# Residue replacements in a nanobody against Coenzyme PQQ synthesis protein D

A glutamate in the middle of a target β-strand is the most distinctive feature of this site: three separate loops of the binder reach it. The strand belongs to Coenzyme PQQ synthesis protein D from Sulfuracidifex, and the sequence shown may be one domain of that protein. The binder is a nanobody, a single antibody domain that makes contact mainly through its loops CDR1, CDR2 and CDR3. Structures and binding effects alike come from computer prediction, not from laboratory measurement.

Target sequence: MDFNEMKERKPSKKGEFLDMAEDGQNFIIKLSDDKVFEVHPVAYYVWSLCDGNTSVETIVDKIEEEIKKEPEGSQSEITKDQLIEPVVTILNELEKASLIMF

Starting nanobody: QVQLVESGGGLAQAGGSLRLSCAASGRTISNYYMAWFRQPPGKEREFVAAGSGITGSTYYADSVKGRFTISRDNAKNTVYLQMNSLKPEDTAVYYCAAREDSYVVSLTDFDYWGQGTQVTVSS

Here is the predicted structure of the unmutated complex.
Amino acid sequence: MDFNEMKERKPSKKGEFLDMAEDGQNFIIKLSDDKVFEVHPVAYYVWSLCDGNTSVETIVDKIEEEIKKEPEGSQSEITKDQLIEPVVTILNELEKASLIMF
Amino acid sequence: QVQLVESGGGLAQAGGSLRLSCAASGRTISNYYMAWFRQPPGKEREFVAAGSGITGSTYYADSVKGRFTISRDNAKNTVYLQMNSLKPEDTAVYYCAAREDSYVVSLTDFDYWGQGTQVTVSS
């Protein structure tokens, strides 16, 4: 699914936080006893925003806002358009893992 | 097309150490999520340790935390499992496993597996 197909969808997360990975910032999410995932920090944040009421376009906006809150990040030249591809990739990976539904 | 070959298994005494190696070929492991599993006699294969090639993050089963360490050497295309403070319960066939790393990685479904190396820990 590309951005134009998903941008107004409001995905709902499944699973629950289980643990933190060691020696890094990765997260462990459990969907079931047989389905456990290690998740990149940005993907974990995206997953946490999937409340069934937040559009994909709004998720991109929220990530842009988080980058700008950091003192050094306020000078960032990262644009909203540069965030679309990684967010779309993350959402498709989460859906493939059954960690979200569109 | 990733081929994995484990080595370094053998007989150890309780409290001893062994280092397992997993030599990969066909592709470089720098962007691969690498894991160790084990199958104790008469039991199901179980997760031991994993490491992300992208972030360097590691994750361990509770039964081995503090005793086992996963590491990698990208120049040698090899993953290691350092096993310290060995217990008889660590006796198993140890398997190296790999899959492409991504934002979301299953800890249960791996694409490439080695043939295994036997580790036997006597009391």

Residues are counted sequentially along each chain, not by an antibody numbering scheme. The glutamate is target Glu38. In the starting model, binder Tyr33 (CDR1) and Ser57 (CDR2) hydrogen-bond to it, and Val105 (CDR3) pairs with it backbone to backbone. CDR3 runs along the target strand from Lys35 to His40, with apolar side chains near target Val36, Phe37 and Leu94. CDR2 covers an acidic, polar patch that includes target Asp19, Glu22, Asp23 and Asn26. Each trial below changes the working design, which is the best design found up to that point.

## Trial 1: Tyr103 to Gly

Replacing CDR3 Tyr103 with Gly is computed to be strongly unfavorable, so the working design keeps Tyr103. The tyrosine lies against target His40, Thr89, Ile90 and Glu93, and its backbone bonds to His40 and Glu93. Glycine retains only the backbone pairing with His40. Neighboring Val104 also loses its contact with Phe37 and its backbone bond to Glu93, while Thr55 gains contact with His40. The likely reason is the missing side chain, which leaves this part of the target uncovered.

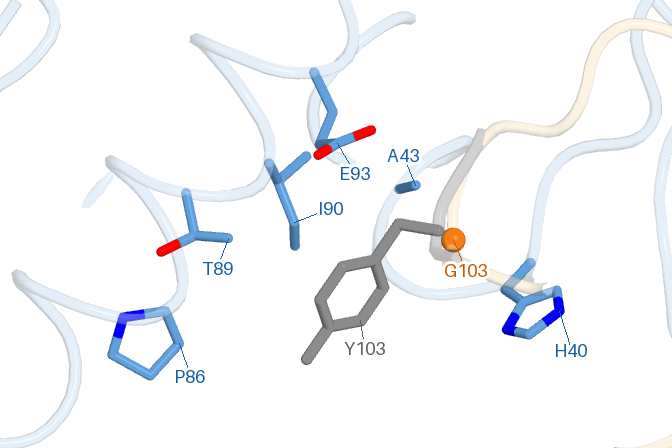
Close-up of Tyr103 to Gly, with the old side chain in gray, the new one in orange and target residues His40, Ala43, Pro86, Thr89, Ile90 and Glu93 in blue. Only one of the repeated predictions is pictured each time, with dashes for its possible hydrogen bonds; a bond that most other predictions lack is treated as absent in the text.

## Trial 2: Ile54 to Ser

In CDR2, the replacement of Ile54 with Ser is computed to be favorable, and Ser54 enters the working design. Neither residue has a steady contact with the target, so the interface does not explain the gain. Serine is the more polar of the two, which may suit a position that the target leaves uncovered, but that is only an inference.

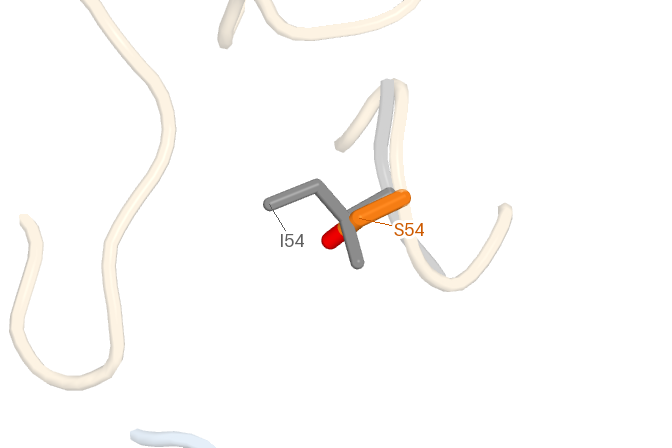
Close-up of Ile54 to Ser, where no target residue is close enough to be drawn.

## Trial 3: Tyr103 to Ile

A second replacement at Tyr103, this time with Ile, is computed to be favorable; Ile103 joins Ser54 in the working design. Isoleucine keeps the backbone pairing with target His40 and the contacts with His40, Ile90 and Glu93. It gives up Thr89 and the backbone bond to Glu93. Around it, Val104 exchanges Phe37 for Val39 and loses its own backbone bond to Glu93, Val105 now rests on Glu38, Thr108 reaches Val36, and Ser57 leaves Asn26. A compact, apolar side chain probably suits the surface around Ile90, although the neighboring shifts may contribute.

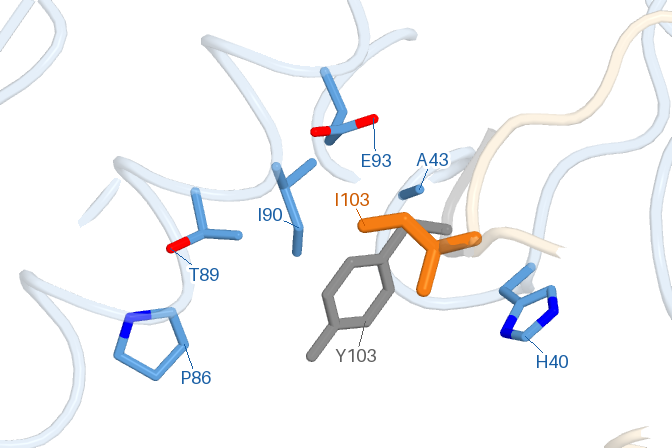
Close-up of Tyr103 to Ile, with target residues His40, Ala43, Pro86, Thr89, Ile90 and Glu93.

## Trial 4: Leu107 to Arg

Arg in place of CDR3 Leu107 is computed to be strongly unfavorable, and Leu107 stays. Leucine sits over target Ile28, Val36, Phe37 and Glu38 while its backbone pairs with Val36. Arginine preserves that pairing and the contacts with Val36 and Glu38, but loses Ile28 and Phe37. The probable cause is a charged side chain placed where the surroundings are largely apolar; the nearby Glu38 does not appear to compensate.

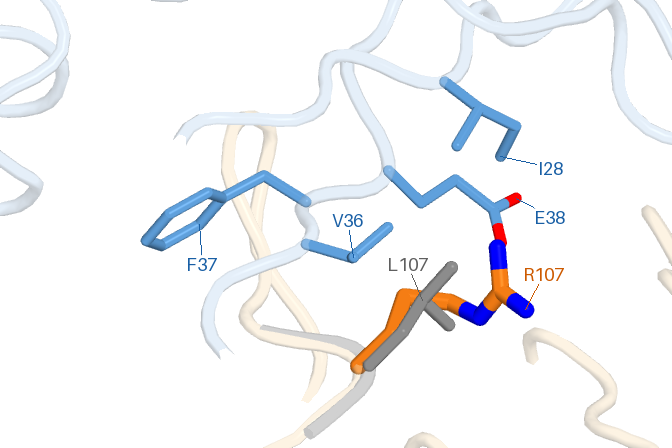
Close-up of Leu107 to Arg, with target residues Ile28, Val36, Phe37 and Glu38.

## Trial 5: Ser102 to Gly

Exchanging CDR3 Ser102 for Gly is computed to be neutral, and the working design is left unchanged. The serine has only marginal contact with target His40 and Glu93. With glycine, the backbone at this position gains a hydrogen bond to His40, yet the prediction shows no clear benefit. The contacts alone do not say why.

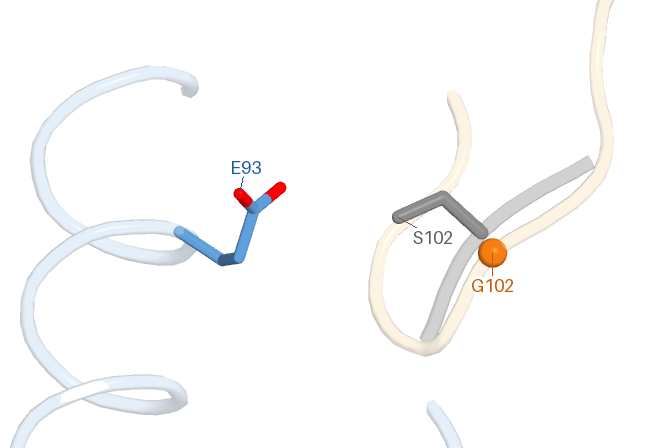
Close-up of Ser102 to Gly, with target residue Glu93.

## Trial 6: Ile103 to His

Placing His at position 103 is computed to be unfavorable, so Ile103 remains. On contacts alone, histidine looks well placed: it retains the pairing with target His40 and the contacts with His40, Ile90 and Glu93, and adds both a side-chain and a backbone hydrogen bond to Glu93. Val104 regains Phe37 and its backbone bond to Glu93, although Val105 leaves Glu38. A plausible reading is that the polar ring suits the apolar contact with Ile90 less well than isoleucine does, and that the extra bonds do not repay this.

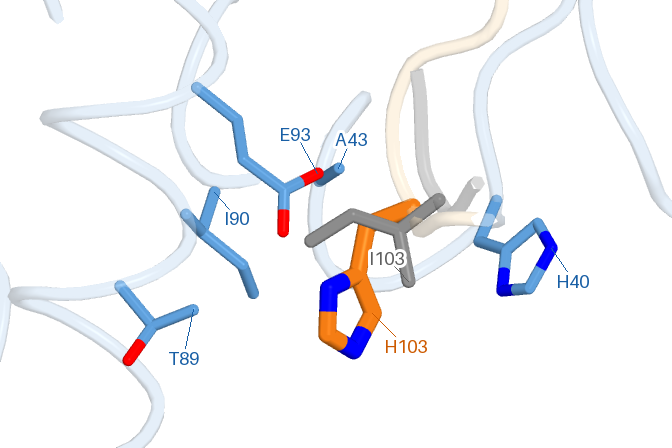
Close-up of Ile103 to His, with target residues His40, Ala43, Thr89, Ile90 and Glu93.

## Trial 7: Ser106 to Phe

The replacement of CDR3 Ser106 with Phe is computed to be strongly unfavorable, and serine is kept. Ser106 is a small residue resting against target Phe37. For Phe106 the model cannot settle on a reliable placement, so its new contacts cannot be read. Size is the likeliest problem: aromatic partners often stack well, but the space beside Phe37 may be too tight for a second large ring.

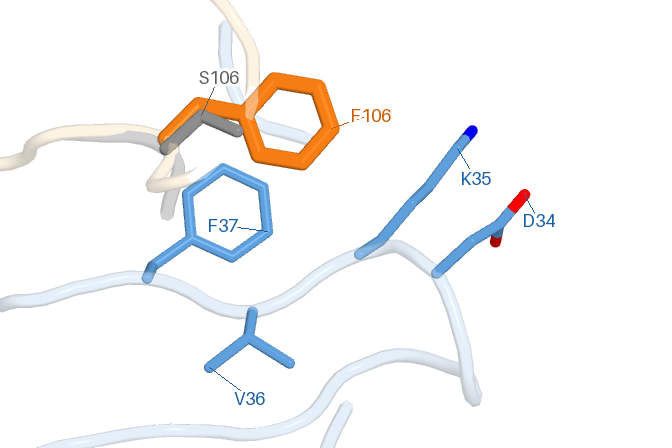
Close-up of Ser106 to Phe, with target residues Asp34, Lys35, Val36 and Phe37.

## Trial 8: Ser106 to Lys

Lys at position 106 is also computed to be strongly unfavorable; Ser106 stays in the working design. The lysine keeps contact with target Phe37 and adds Lys35. Thr55 gains a hydrogen bond to Asn26, which Ser57 also touches, but Val104 loses Leu94, Val105 loses Glu38 and Leu107 loses Ile28. Setting a positive charge beside the target's own Lys35 probably causes repulsion. Charge cannot be the whole story at this position, since uncharged phenylalanine fares badly too.

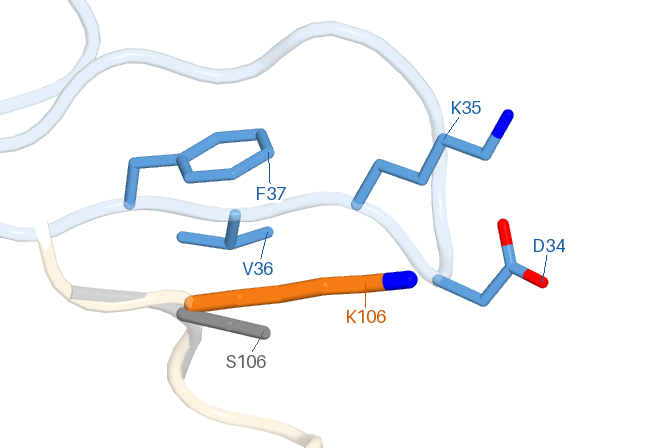
Close-up of Ser106 to Lys, with target residues Asp34, Lys35, Val36 and Phe37.

## Trial 9: Tyr59 to Lys

Changing CDR2 Tyr59 to Lys is computed to be strongly unfavorable, and the tyrosine is retained. In the working design, Tyr59 hydrogen-bonds to target Asp19 and lies against both Asp19 and Ile28. Lysine might be expected to attract Asp19, but in the model it loses these contacts and comes only marginally near Glu22 and Glu38. The loss of the aromatic ring, which serves polar and apolar neighbors at once, is a likely reason.

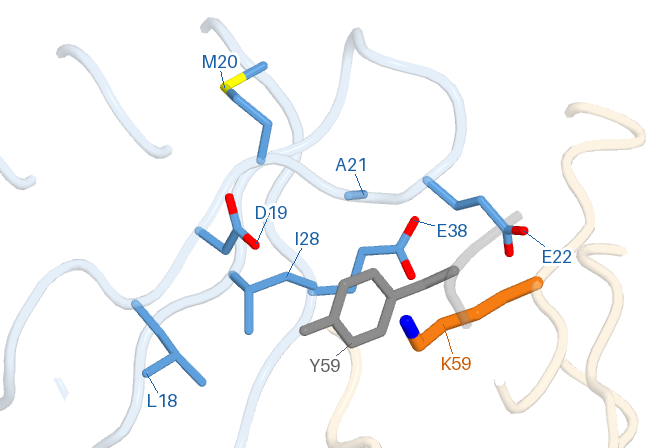
Close-up of Tyr59 to Lys, with target residues Leu18, Asp19, Met20, Ala21, Glu22, Ile28 and Glu38.

## Trial 10: Ile103 to Leu

Leu in place of Ile103 is computed to be unfavorable, and isoleucine remains. The backbone pairing with target His40 survives, as do the contacts with His40 and Ile90, but the contact with Glu93 is lost. Ser57 gains Asn26, while Val105 leaves Glu38. The two side chains are equally apolar and have the same number of atoms, so the difference probably lies in their branching.

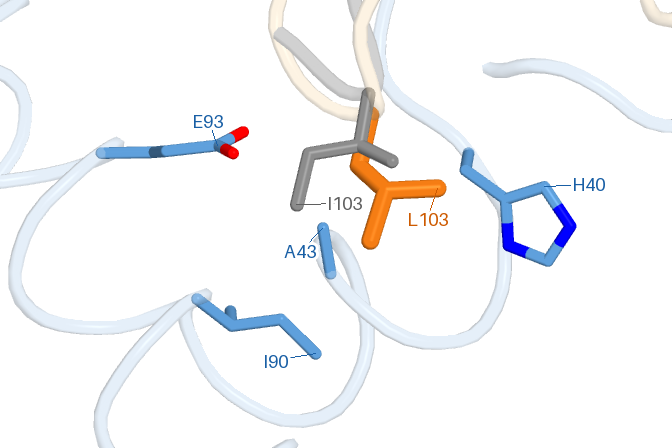
Close-up of Ile103 to Leu, with target residues His40, Ala43, Ile90 and Glu93.

## Trial 11: Tyr59 to Ile

Substituting Ile for Tyr59 is computed to be strongly unfavorable, so Tyr59 is unchanged. Isoleucine still covers target Ile28 and adds Ala21 and Glu38, but both the hydrogen bond and the contact with Asp19 disappear. Leu107 also loses Ile28. An aliphatic side chain cannot supply tyrosine's polar group, which is the likely shortcoming beside Asp19.

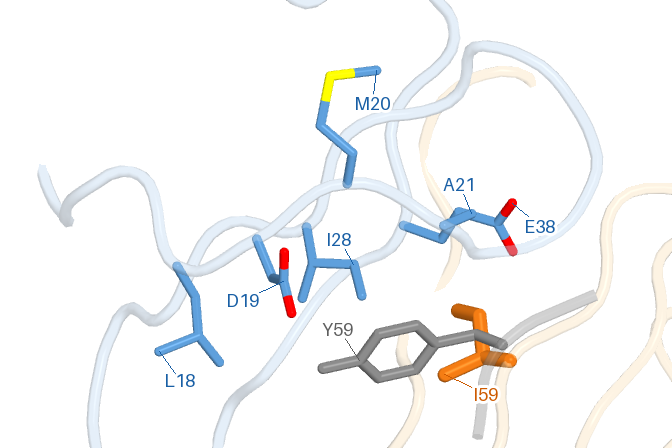
Close-up of Tyr59 to Ile, with target residues Leu18, Asp19, Met20, Ala21, Ile28 and Glu38.

## Trial 12: Ser102 to Gln

At position 102, Gln is computed to be unfavorable, and Ser102 is kept. Both the serine and the longer glutamine have only slight contact with target His40 and Glu93, and no neighboring contact changes. The interface therefore gives no reason for the loss.

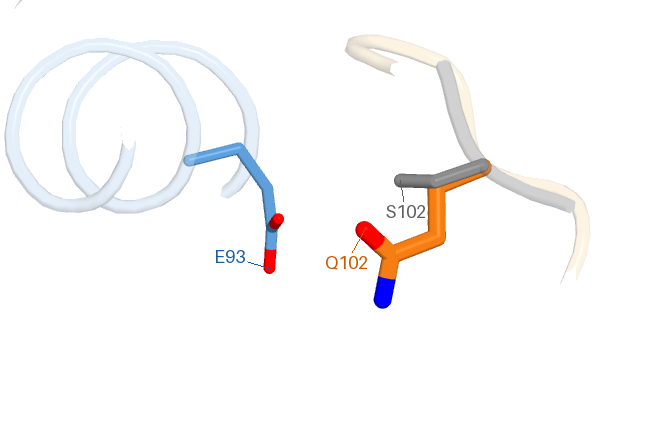
Close-up of Ser102 to Gln, with target residue Glu93.

## Trial 13: Ser57 to Ala

Ala in place of CDR2 Ser57 is computed to be unfavorable, and the serine stays. Ser57 hydrogen-bonds to target Glu38. Alanine is nearly the same size but cannot form that bond, and is left with only loose contact with Ala21, Asp23, Gly24, Asn26 and Glu38. Loss of the hydroxyl group is the probable cause.

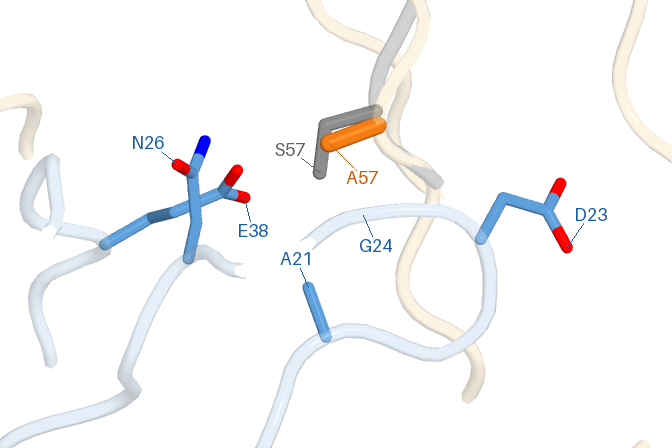
Close-up of Ser57 to Ala, with target residues Ala21, Asp23, Gly24, Asn26 and Glu38.

## Trial 14: Tyr59 to Arg

Arg at position 59 is computed to be strongly unfavorable, which leaves Tyr59 in place. The contacts with target Asp19 are lost, and arginine only grazes Glu22, Ile28 and Glu38. Thr58 loses its backbone pairing with Glu22, even as Tyr60 gains a backbone bond to Glu22 and Lys65 moves against it. A positive charge near several acidic residues is evidently not enough here, probably because it does not replace the aromatic surface.

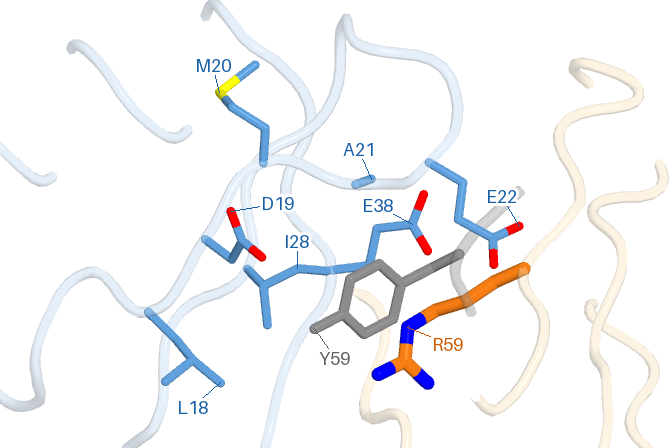
Close-up of Tyr59 to Arg, with target residues Leu18, Asp19, Met20, Ala21, Glu22, Ile28 and Glu38.

## Trial 15: Tyr59 to Asp

The replacement of Tyr59 with Asp is computed to be strongly unfavorable, and the working design does not change. Aspartate loses the contacts with target Asp19 and has only faint contact with Glu22 and Ile28; Val105 also leaves Glu38. A negative charge in this acidic neighborhood probably meets repulsion.

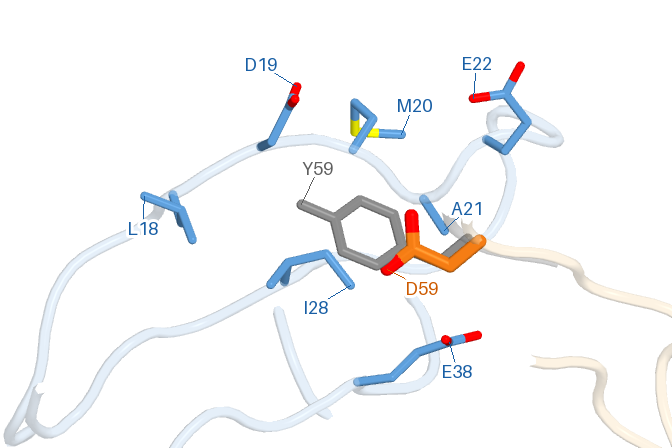
Close-up of Tyr59 to Asp, with target residues Leu18, Asp19, Met20, Ala21, Glu22, Ile28 and Glu38.

## Trial 16: Ser57 to Thr

Thr in place of Ser57 is computed to be strongly unfavorable, and Ser57 stays. Threonine keeps a hydroxyl group, but its hydrogen bond moves from target Glu38 to Asp23, which it also touches. Tyr59 turns to Glu38 and loses its contact with Asp19, Tyr33 no longer lies against Glu38, and Thr58 loses its backbone pairing with Glu22. The added methyl group may be enough to disturb this closely fitted loop.

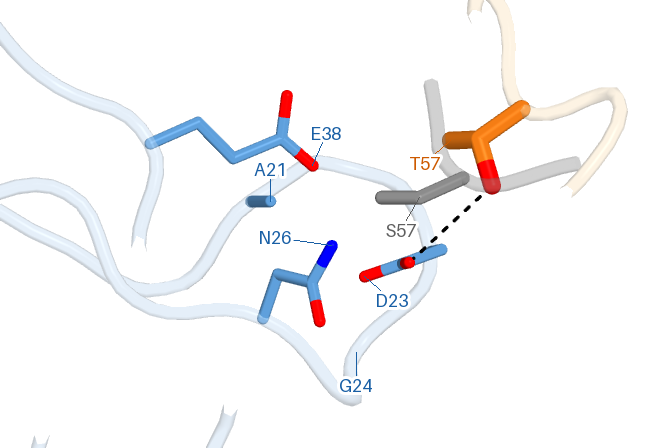
Close-up of Ser57 to Thr, with target residues Ala21, Asp23, Gly24, Asn26 and Glu38.

## Trial 17: Leu107 to Val

Val at position 107 is computed to be favorable, and Val107 joins Ser54 and Ile103 in the working design. Valine keeps the backbone pairing with target Val36 and the contacts with Val36, Phe37 and Glu38, giving up only Ile28. A shorter aliphatic side chain probably fits this strand while preserving its apolar contacts.

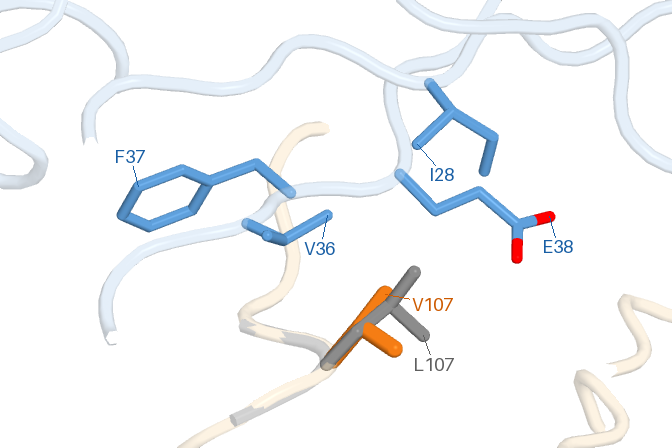
Close-up of Leu107 to Val, with target residues Ile28, Val36, Phe37 and Glu38.

## Trial 18: Ser57 to Asn

Exchanging Ser57 for Asn is computed to be strongly unfavorable, so the serine remains. Asparagine keeps the hydrogen bond to target Glu38 and adds a bond and close contact with Asp23. Tyr59 also gains a bond to Glu38, but loses its contact with Asp19; Thr58 loses its backbone pairing with Glu22, and Thr55 loses His40. The larger side chain probably displaces its neighbors, at a cost the added bonds do not cover.

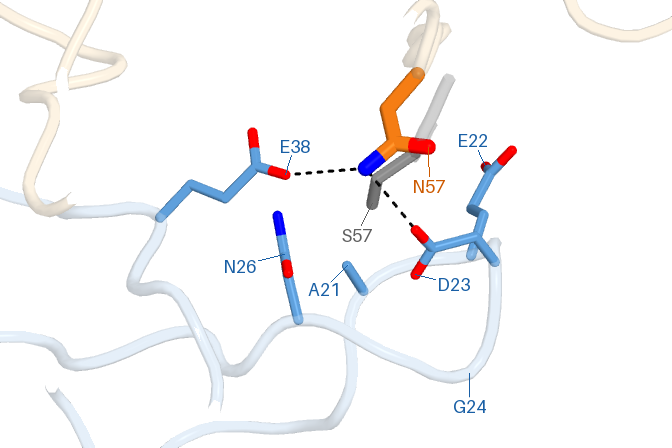
Close-up of Ser57 to Asn, with target residues Ala21, Glu22, Asp23, Gly24, Asn26 and Glu38.

## The final design

The best design overall carries three replacements: Ile54 to Ser, Tyr103 to Ile and Leu107 to Val. Together they are computed to be strongly favorable relative to the starting nanobody, and the interface is predicted with confidence.

Final nanobody: QVQLVESGGGLAQAGGSLRLSCAASGRTISNYYMAWFRQPPGKEREFVAAGSGSTGSTYYADSVKGRFTISRDNAKNTVYLQMNSLKPEDTAVYYCAAREDSIVVSVTDFDYWGQGTQVTVSS

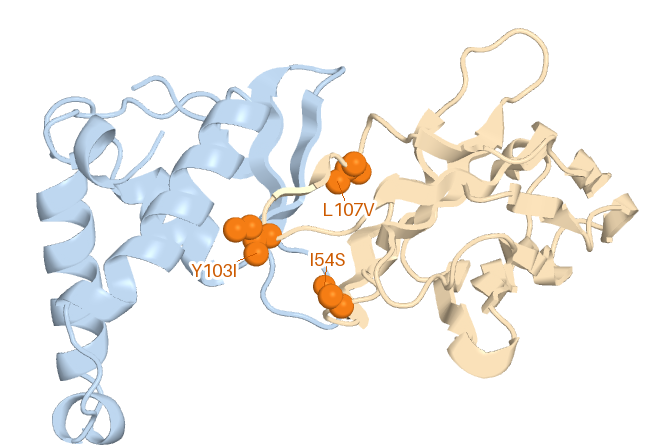
The whole final complex, with the target in pale blue, the binder in pale orange and the side chains that differ from the start as orange spheres.

## What this target wants from a binder

The predictions favor a CDR3 that pairs along the target strand through its backbone, at His40, Glu38 and Val36, and presents side chains matched to each neighbor. Position 103 favors isoleucine: glycine is too bare, while tyrosine, histidine and leucine all rank below it. Position 107 favors a modest aliphatic residue, with valine ahead of leucine and arginine strongly disfavored. Position 106, beside Phe37 and Lys35, favors small serine over both bulky phenylalanine and charged lysine.

In CDR2, position 59 favors tyrosine, whose ring covers Asp19 and Ile28. Lysine, arginine, aspartate and isoleucine are all strongly disfavored, so neither charge nor greasiness alone replaces it. Position 57 favors serine, small enough to fit and able to bond to Glu38; alanine loses the bond, while threonine and asparagine disturb the surrounding contacts.

Positions 54 and 102 have little or no contact with the target, and their results remain unexplained: serine is preferred to isoleucine at 54, while at 102 glycine matches serine and glutamine falls behind. The broader lesson is to avoid judging a replacement by its hydrogen bonds alone. Histidine at 103 and asparagine at 57 both gain bonds, yet both are predicted to weaken binding. What the predictions favor is a side chain that suits its own neighbors and leaves the surrounding contacts intact.